Reading a minibinder interface on a NIPSNAP protein

The binder covers a surface of helices and loops on the target, a NIPSNAP protein from Rhodobacterales, where aromatic and aliphatic side chains lie among charged ones and exposed backbone. The target sequence shown may be one domain of the protein.

Target: MSIRLLEHMRDELIATGIVQNTPEFCHSWLGRSEGYIRVLRYHNTEPSVGTLSICSSKLGYYAARLAESNQQDHQAWGKRLAYLKALCDRAIAEQAEAVWRAPERMAV

Starting binder, 86 residues: NDEEAENEQRFHDAKTFLMPRLNSKLKEKGASKKVRKKVRKAAAAQFRAEFDAAVKAGDTAPSYTFRLTYDAGDREYNFEIEVPLN

Modelled complex:
């Protein structure tokens, strides 16, 4: 469930201190308004591939930046971000596959 | 413009090195989740201001020693954290 993944990524980023709160996560990591996750929950809809892709890209960037450090704590946080990226990329791939497996959705 | 965008990226990169380390030090000191949130908010605001002032002054130092003193009422927190600036 991609909504649960968004909430999990948010909670993990807040727990490390990289992100301070839900509005920051939505604005700076998803490119969406602060109510985005709440609205998805209310309508029981999935986040878009575009939104997930933004988050995945930023996770990858900071995973790499933290991995460049010779400090063990930075490297550990980098590995955690890389793990979250992998979960995000899997969700993206699953959504994309669902689309191309449904021929009516492949129309212009 | 490109210079403003580059400085903004430098700020967010530096903050990503600073904030988790600050959070970890707060946990080591036994700060509650509520206190950690307040200290991080204060630290982010102070770092924002100090970074912007350094940019305005033309400071090109490769690293920065971030210092924060925070009075939580029942306890005072003091931090000294090295932050790479690229």
């Amino acid at each position: 469930m991609s909504i649960r993944l968004l909430e999990h990524m948010r909670d993990e980023l807040i727990a490390t201190g990289i992100v301070q709160n839900t509005p920051e996560f939505c604005h700076s990591w998803l490119g969406r308004s602060e109510g985005y996750i709440r609205v998805l929950r209310y309508h029981n809809t999935e986040p878009s591939v575009g939104t997930l892709s933004i988050c995945s890209s930023k996770l990858g960037y900071y995973a790499a930046r933290l991995a460049e450090s010779n400090q063990q704590d930075h490297q550990a946080w980098g590995k955690r971000l890389a793990y979250l990226k992998a979960l995000c990329d899997r969700a993206i791939a699953e959504q994309a596959e669902a689309v191309w497996r449904a021929p009516e959705r492949m129309a212009v | 413009n490109d210079e403003e965008a580059e400085n903004e990226q430098r700020f967010h990169d530096a903050k990503t090195f600073l904030m988790p380390r600050l959070n970890s030090k707060l946990k080591e000191k036994g700060a509650s989740k509520k206190v950690r949130k307040k200290v991080r908010k204060a630290a982010a605001a102070q770092f924002r201001a100090e970074f912007d002032a350094a940019v305005k002054a033309g400071d090109t130092a490769p690293s920065y020693t971030f210092r924060l003193t925070y009075d939580a009422g029942d306890r005072e927190y003091n931090f000294e954290i090295e932050v790479p600036l690229n």

At the start, binder helix 1 meets the target stretch from A15 to I18, along with target Y61, Y62, R65, L66, D73, H74 and W77. Helix 2 reaches target Q20. Each mutant carries one edit to the binder and is compared with the best design so far. All structures and binding effects here are computed, not measured, and may be mistaken.

1. What does F17H, in helix 1, do to the starting design? Prediction: the mutant ranks far worse. Binder F17 rests against target R65, L66 and H74, whereas with histidine the binder cannot be placed reliably on the target. Histidine keeps a flat ring but is smaller and more polar, which suggests that a ring alone is not enough here.

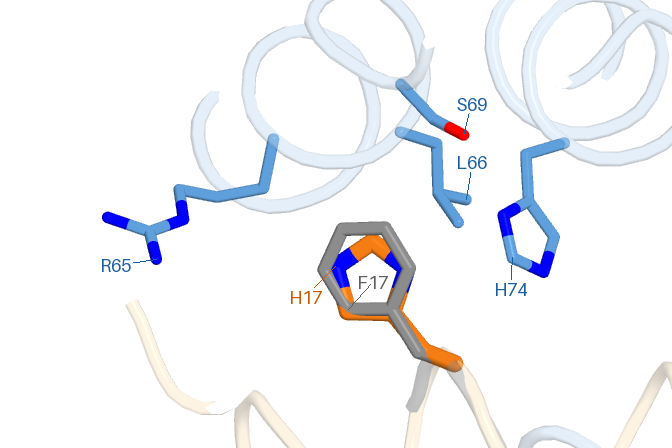
F17H beside target R65, L66, S69 and H74, with the old side chain in gray, the new one in orange and target residues in blue. The close-ups each come from a single predicted structure, whose polar contacts are dashed; the text counts only contacts that most of the models share.

2. How does N23F, further along helix 1, fare? Prediction: it is inferior by the score. Binder N23 hydrogen-bonds to the backbone of target A15 and T16 and lies against target T16 and G17. Phenylalanine has no side-chain group for such bonds and only leans on target A15. Binder R21 gains a hydrogen bond to target Q71, but this apparently does not repay the loss.

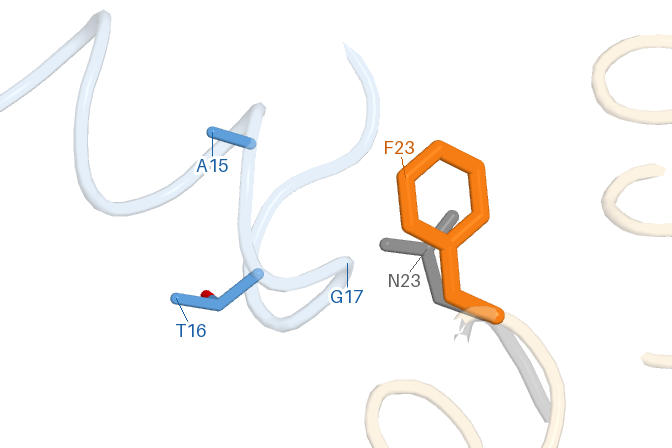
N23F with target A15, T16 and G17.

3. What follows from H12N, in helix 1? Prediction: modelled binding is greatly reduced. Binder H12 only grazes target Y62, yet the asparagine mutant has no dependable modelled position on the target. So faint a contact does not explain so large an effect.

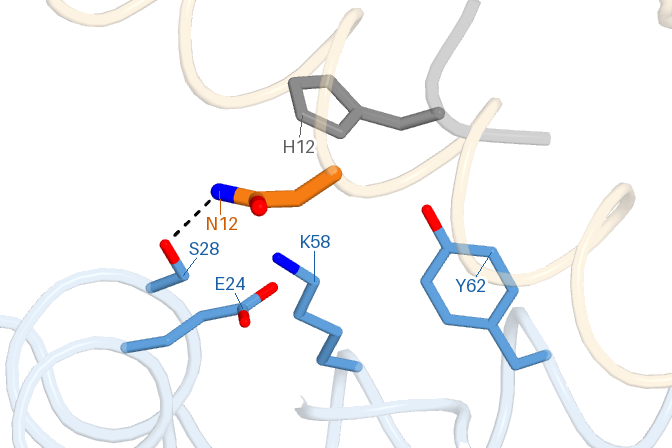
H12N with target E24, S28, K58 and Y62.

4. How does F17D, which puts an acid in helix 1, compare? Prediction: this mutant ranks worse. The ring's contacts with target R65, L66 and H74 shrink to a faint touch on H74. Binder R21 loses its salt bridge to target D73, although it now meets target H74, and binder D13 adds a backbone hydrogen bond to target Y62. A short, charged side chain probably cannot cover the surface that phenylalanine does.

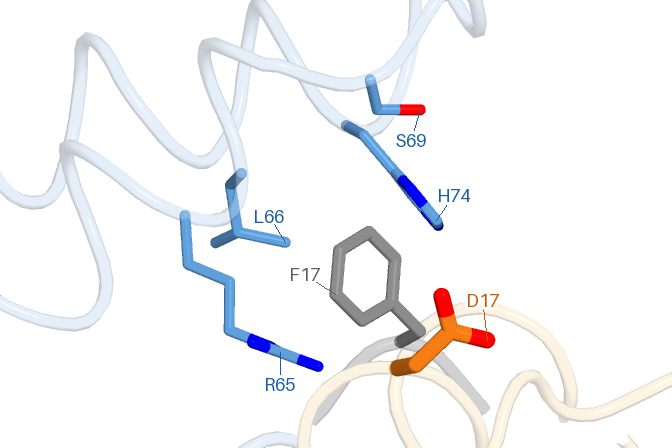
F17D with target R65, L66, S69 and H74.

5. What is the effect of T16S, in helix 1? Prediction: the edit is expected to be very harmful. Binder T16 sits against target I18 and Y62, and with serine no trustworthy arrangement of the complex emerges. Serine keeps the hydroxyl but lacks the methyl group, so that small nonpolar piece may be what suits these target side chains.

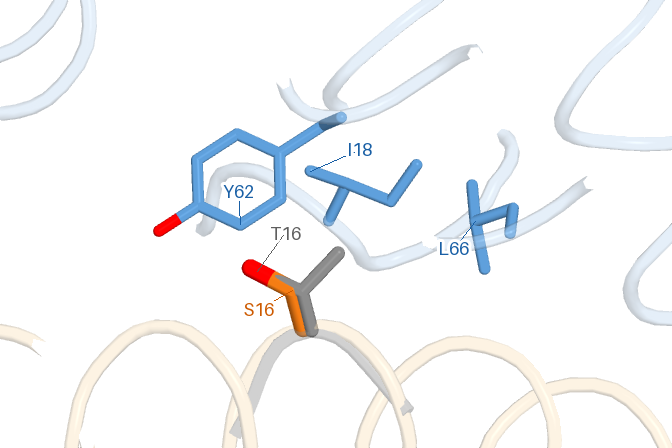
T16S, laid onto the earlier design's pose, with target I18, Y62 and L66.

6. Where does P20Y, in helix 1, rank? Prediction: far worse than the starting design. Binder P20 nestles against target I18 and W77, while the tyrosine mutant's placement is too uncertain to give contacts. One plausible reading is that a long, rigid ring with a polar tip does not fit where compact proline sits.

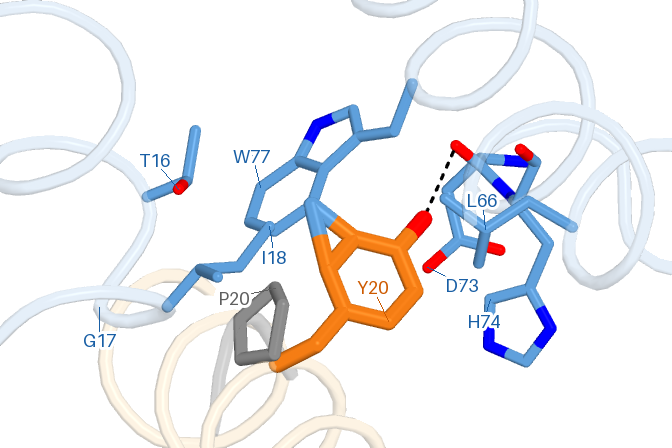
P20Y with target residues including I18, L66, D73, H74 and W77.

7. What happens with H12K, a positive charge in helix 1? Prediction: computed binding is reduced. Lysine, like histidine, only brushes target Y62. Elsewhere, binder R21 gains a hydrogen bond to target Q71, and binder P84 comes against target H74. These gains leave the decline unexplained, and show that added contacts need not mean a better design.

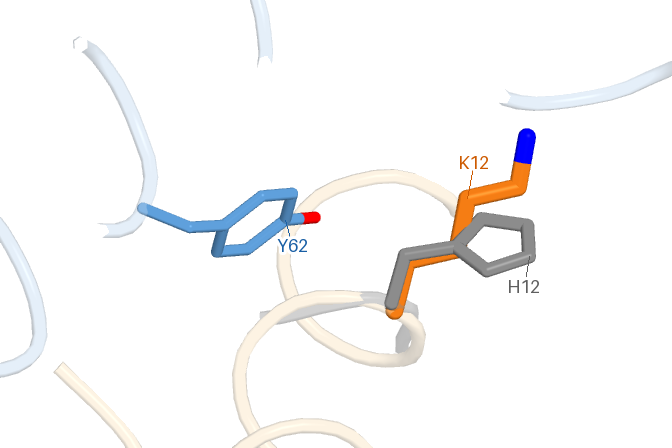
H12K with target Y62.

8. What does lengthening an acid in helix 1 with D13E do? Prediction: the mutant is far inferior by the score, so the starting design is still the best design so far. Binder D13 lies against target Y61 and Y62, hydrogen-bonds to both and forms a salt bridge with target R65. With glutamate, the complex cannot be modelled with confidence. The charge is the same, so this network probably depends on aspartate's shorter reach.

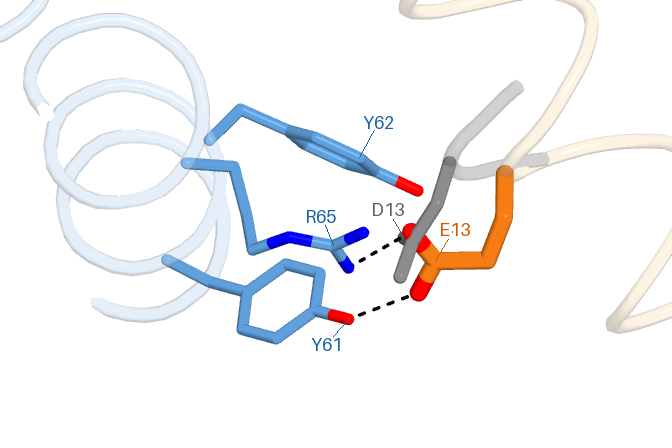
D13E with target Y61, Y62 and R65.

9. How does R40V, in helix 2, fare? Prediction: it ranks better, and R40V is carried forward in the best design so far. Binder R40 hydrogen-bonds to target Q20, whereas valine settles against target T16 and G17. Helix 1 contacts shift too: binder K15 meets target I18 and hydrogen-bonds to its backbone, and binder M19 reaches target G17. Meanwhile binder T16 and P20 lose touch with target I18, and binder N23 loses its bond to the backbone of target A15. Close nonpolar contact may suit this spot better than a hydrogen bond from a flexible arginine, though the wider rearrangement could also contribute.

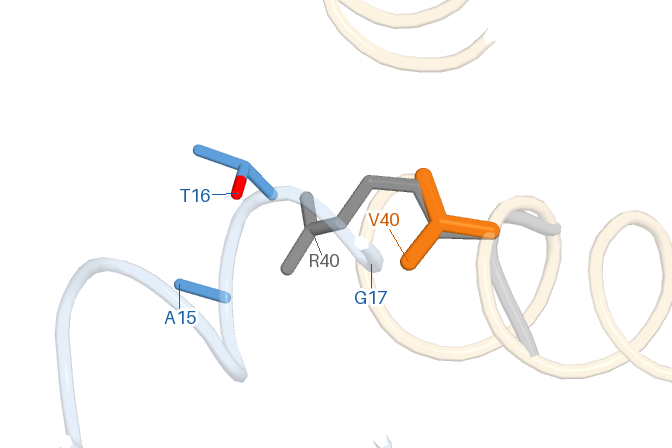
R40V, with the old binder laid onto the new pose, beside target A15, T16 and G17.

10. With V40 in place, what does F17K in helix 1 do? Prediction: modelled binding is sharply reduced. In this design binder F17 lies against target R65 and H74 and makes a backbone hydrogen bond to H74. Lysine keeps both interactions with H74 but gives up R65, and binder R21 no longer rests on target H74. Losing the broad ring, and bringing a positive charge near an arginine, may both count against it.

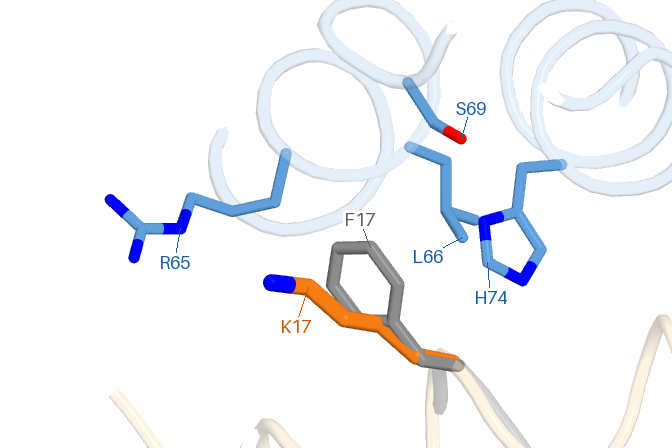
F17K with target R65, L66, S69 and H74.

11. How does the helix 1 edit D13E behave in the design carrying V40? Prediction: it ranks far worse here too. Binder D13 still has its hydrogen bonds to target Y61 and Y62 and its salt bridge to target R65, and glutamate again leaves the binder without a reliable placement. The same result in both backgrounds supports the inference that length matters here.

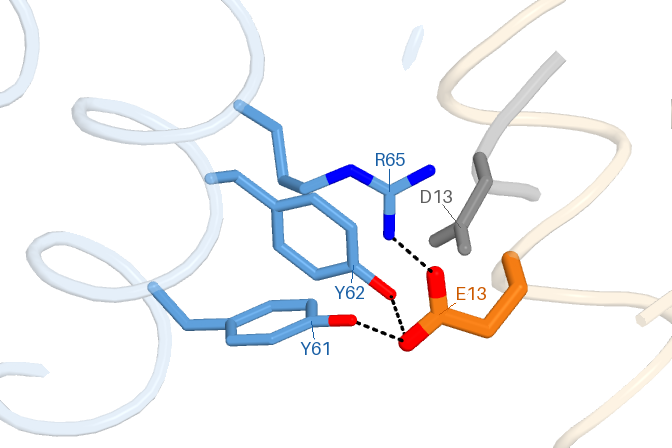
D13E beside target Y61, Y62 and R65.

12. What comes of P20I, in helix 1? Prediction: computed binding is greatly improved, and P20I joins R40V in the best design so far. Before the edit, binder P20 touches target H74 and W77. Isoleucine keeps these and extends to target I18, L66 and D73. Binder T16 regains target I18 and binder S24 hydrogen-bonds to target D73, while binder K15 loses its contact and hydrogen bond with target I18. A branched aliphatic side chain seems to fill this largely nonpolar site in a way that neither proline nor the bulkier tyrosine, tried in the starting design, can. Replacing proline also restores a backbone NH to the helix, but tyrosine does that too, so it is unlikely to be the whole reason.

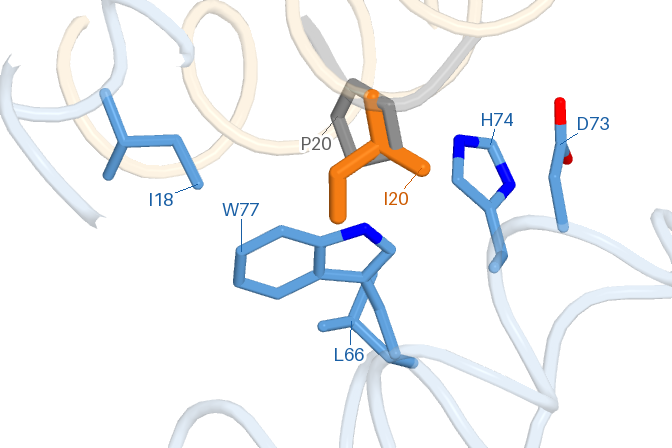
P20I with target I18, L66, D73, H74 and W77.

13. Where does H12F, in helix 1, rank? Prediction: about level with the best design so far, and the edit is not kept. Histidine and phenylalanine both make only glancing contact with target E24 and Y62. A ring may be preferred here, given the earlier results with asparagine and lysine, but those come from a different background and the contacts offer no reason.

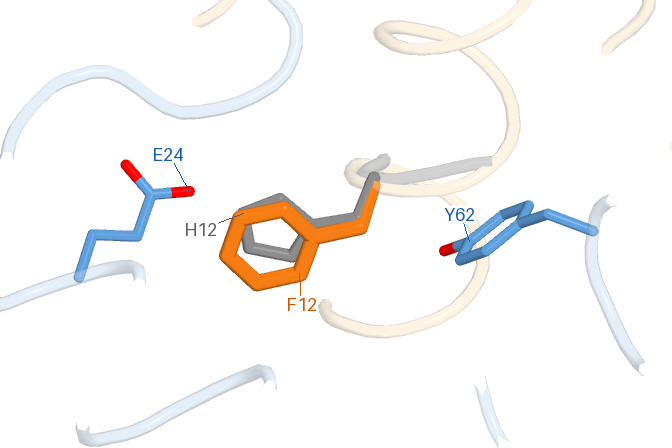
H12F with target E24 and Y62.

14. What does V40Y, a larger side chain in helix 2, do? Prediction: modelled binding is essentially unchanged, and valine stays. Tyrosine keeps valine's contacts with target T16 and G17, and adds contact with target A15 and a hydrogen bond to its backbone. However, binder M19 parts from target I18, and binder N23 loses its bond to the backbone of target T16. The gains and losses may roughly cancel.

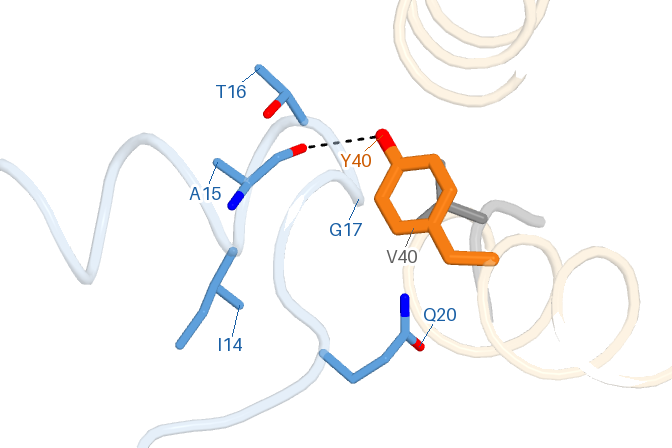
V40Y with target I14, A15, T16, G17 and Q20.

15. What is the effect of A54L, in helix 2? Prediction: the edit is expected to be harmless but brings no clear gain, and it is not carried forward. Neither alanine nor leucine at binder position 54 makes lasting contact with the target, so the extra nonpolar bulk presumably has nothing there to act on.

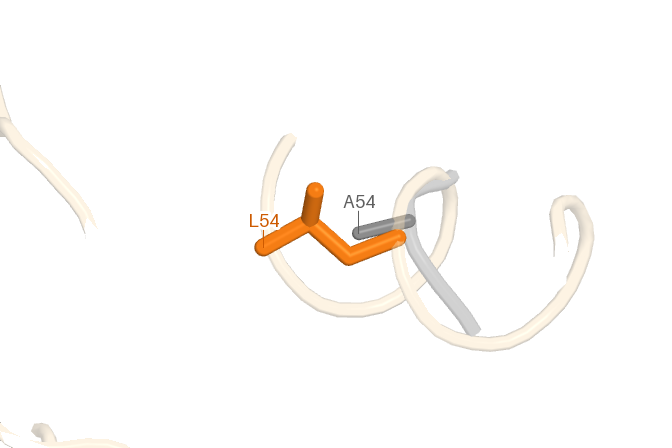
A54L, with no target residue close enough to be drawn.

16. How does T16V, in helix 1, compare? Prediction: the mutant ranks about the same, so threonine remains. Valine keeps the contacts of binder T16 with target I18 and Y62 and adds target L66, while binder I20 loses target I18. Valine resembles threonine in shape, with a methyl replacing the hydroxyl. Read alongside T16S in the starting design, this suggests that the branched shape matters more than the hydroxyl.

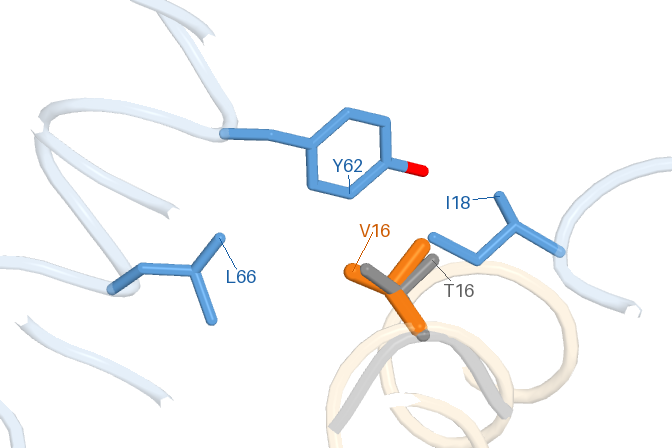
T16V with target I18, Y62 and L66.

17. What happens with F17T, in helix 1? Prediction: the mutant is far inferior by the score. Binder F17 covers target R65, L66 and H74 and has a backbone hydrogen bond to H74, whereas threonine holds no consistent contact. Binder Q9 and R21 also lose their hydrogen bonds to target Y62 and Q71, respectively, and binder I20 separates from target H74. The phenyl ring may therefore help seat this whole stretch of helix.

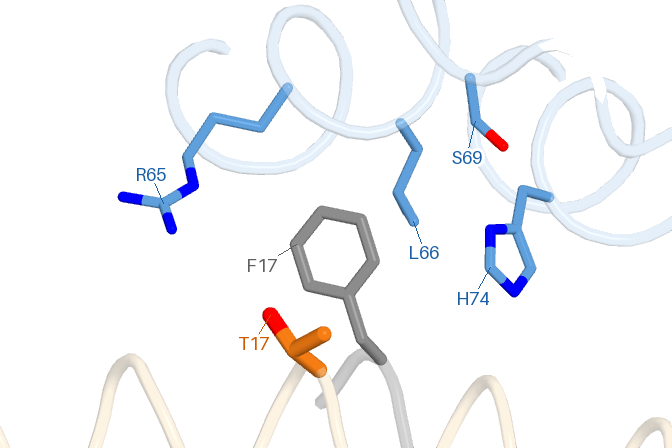
F17T with target R65, L66, S69 and H74.

The best design overall carries R40V and P20I. It ranks far better than the start, and its interface is predicted with confidence.

Final binder: NDEEAENEQRFHDAKTFLMIRLNSKLKEKGASKKVRKKVVKAAAAQFRAEFDAAVKAGDTAPSYTFRLTYDAGDREYNFEIEVPLN

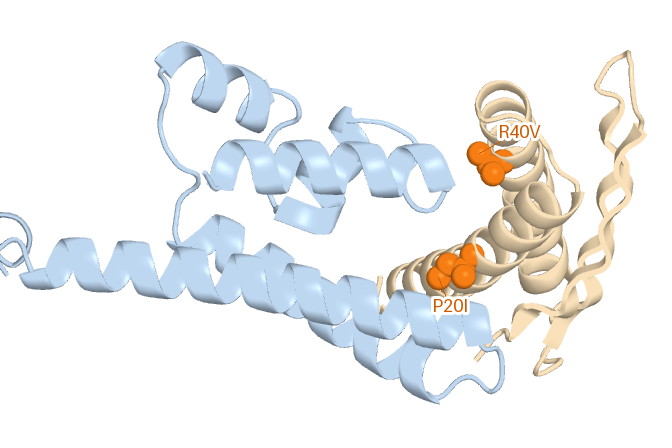
The whole final complex, with the target in pale blue, the binder in pale orange and the side chains that differ from the start as orange spheres.

The predictions favor a binder whose helix 1 carries the interface through positions 13, 16, 17 and 20. They favor aspartate at 13 for target Y61, Y62 and R65, and a small branched residue, threonine or valine, at 16 for target I18 and Y62. Phenylalanine at 17, against target R65, L66 and H74, outranks every polar or charged replacement tried. Isoleucine at 20 suits the surface around target I18, L66, H74 and W77. In supporting roles, asparagine at 23 bonds to the target backbone, and valine or tyrosine at 40 covers target T16 and G17.

The same predictions argue against lengthening the acid at binder position 13, trimming 16 to serine, making 17 polar, or placing tyrosine at 20 or phenylalanine at 23. Asparagine and lysine at 12 are also disfavored, although that position makes little contact with the target.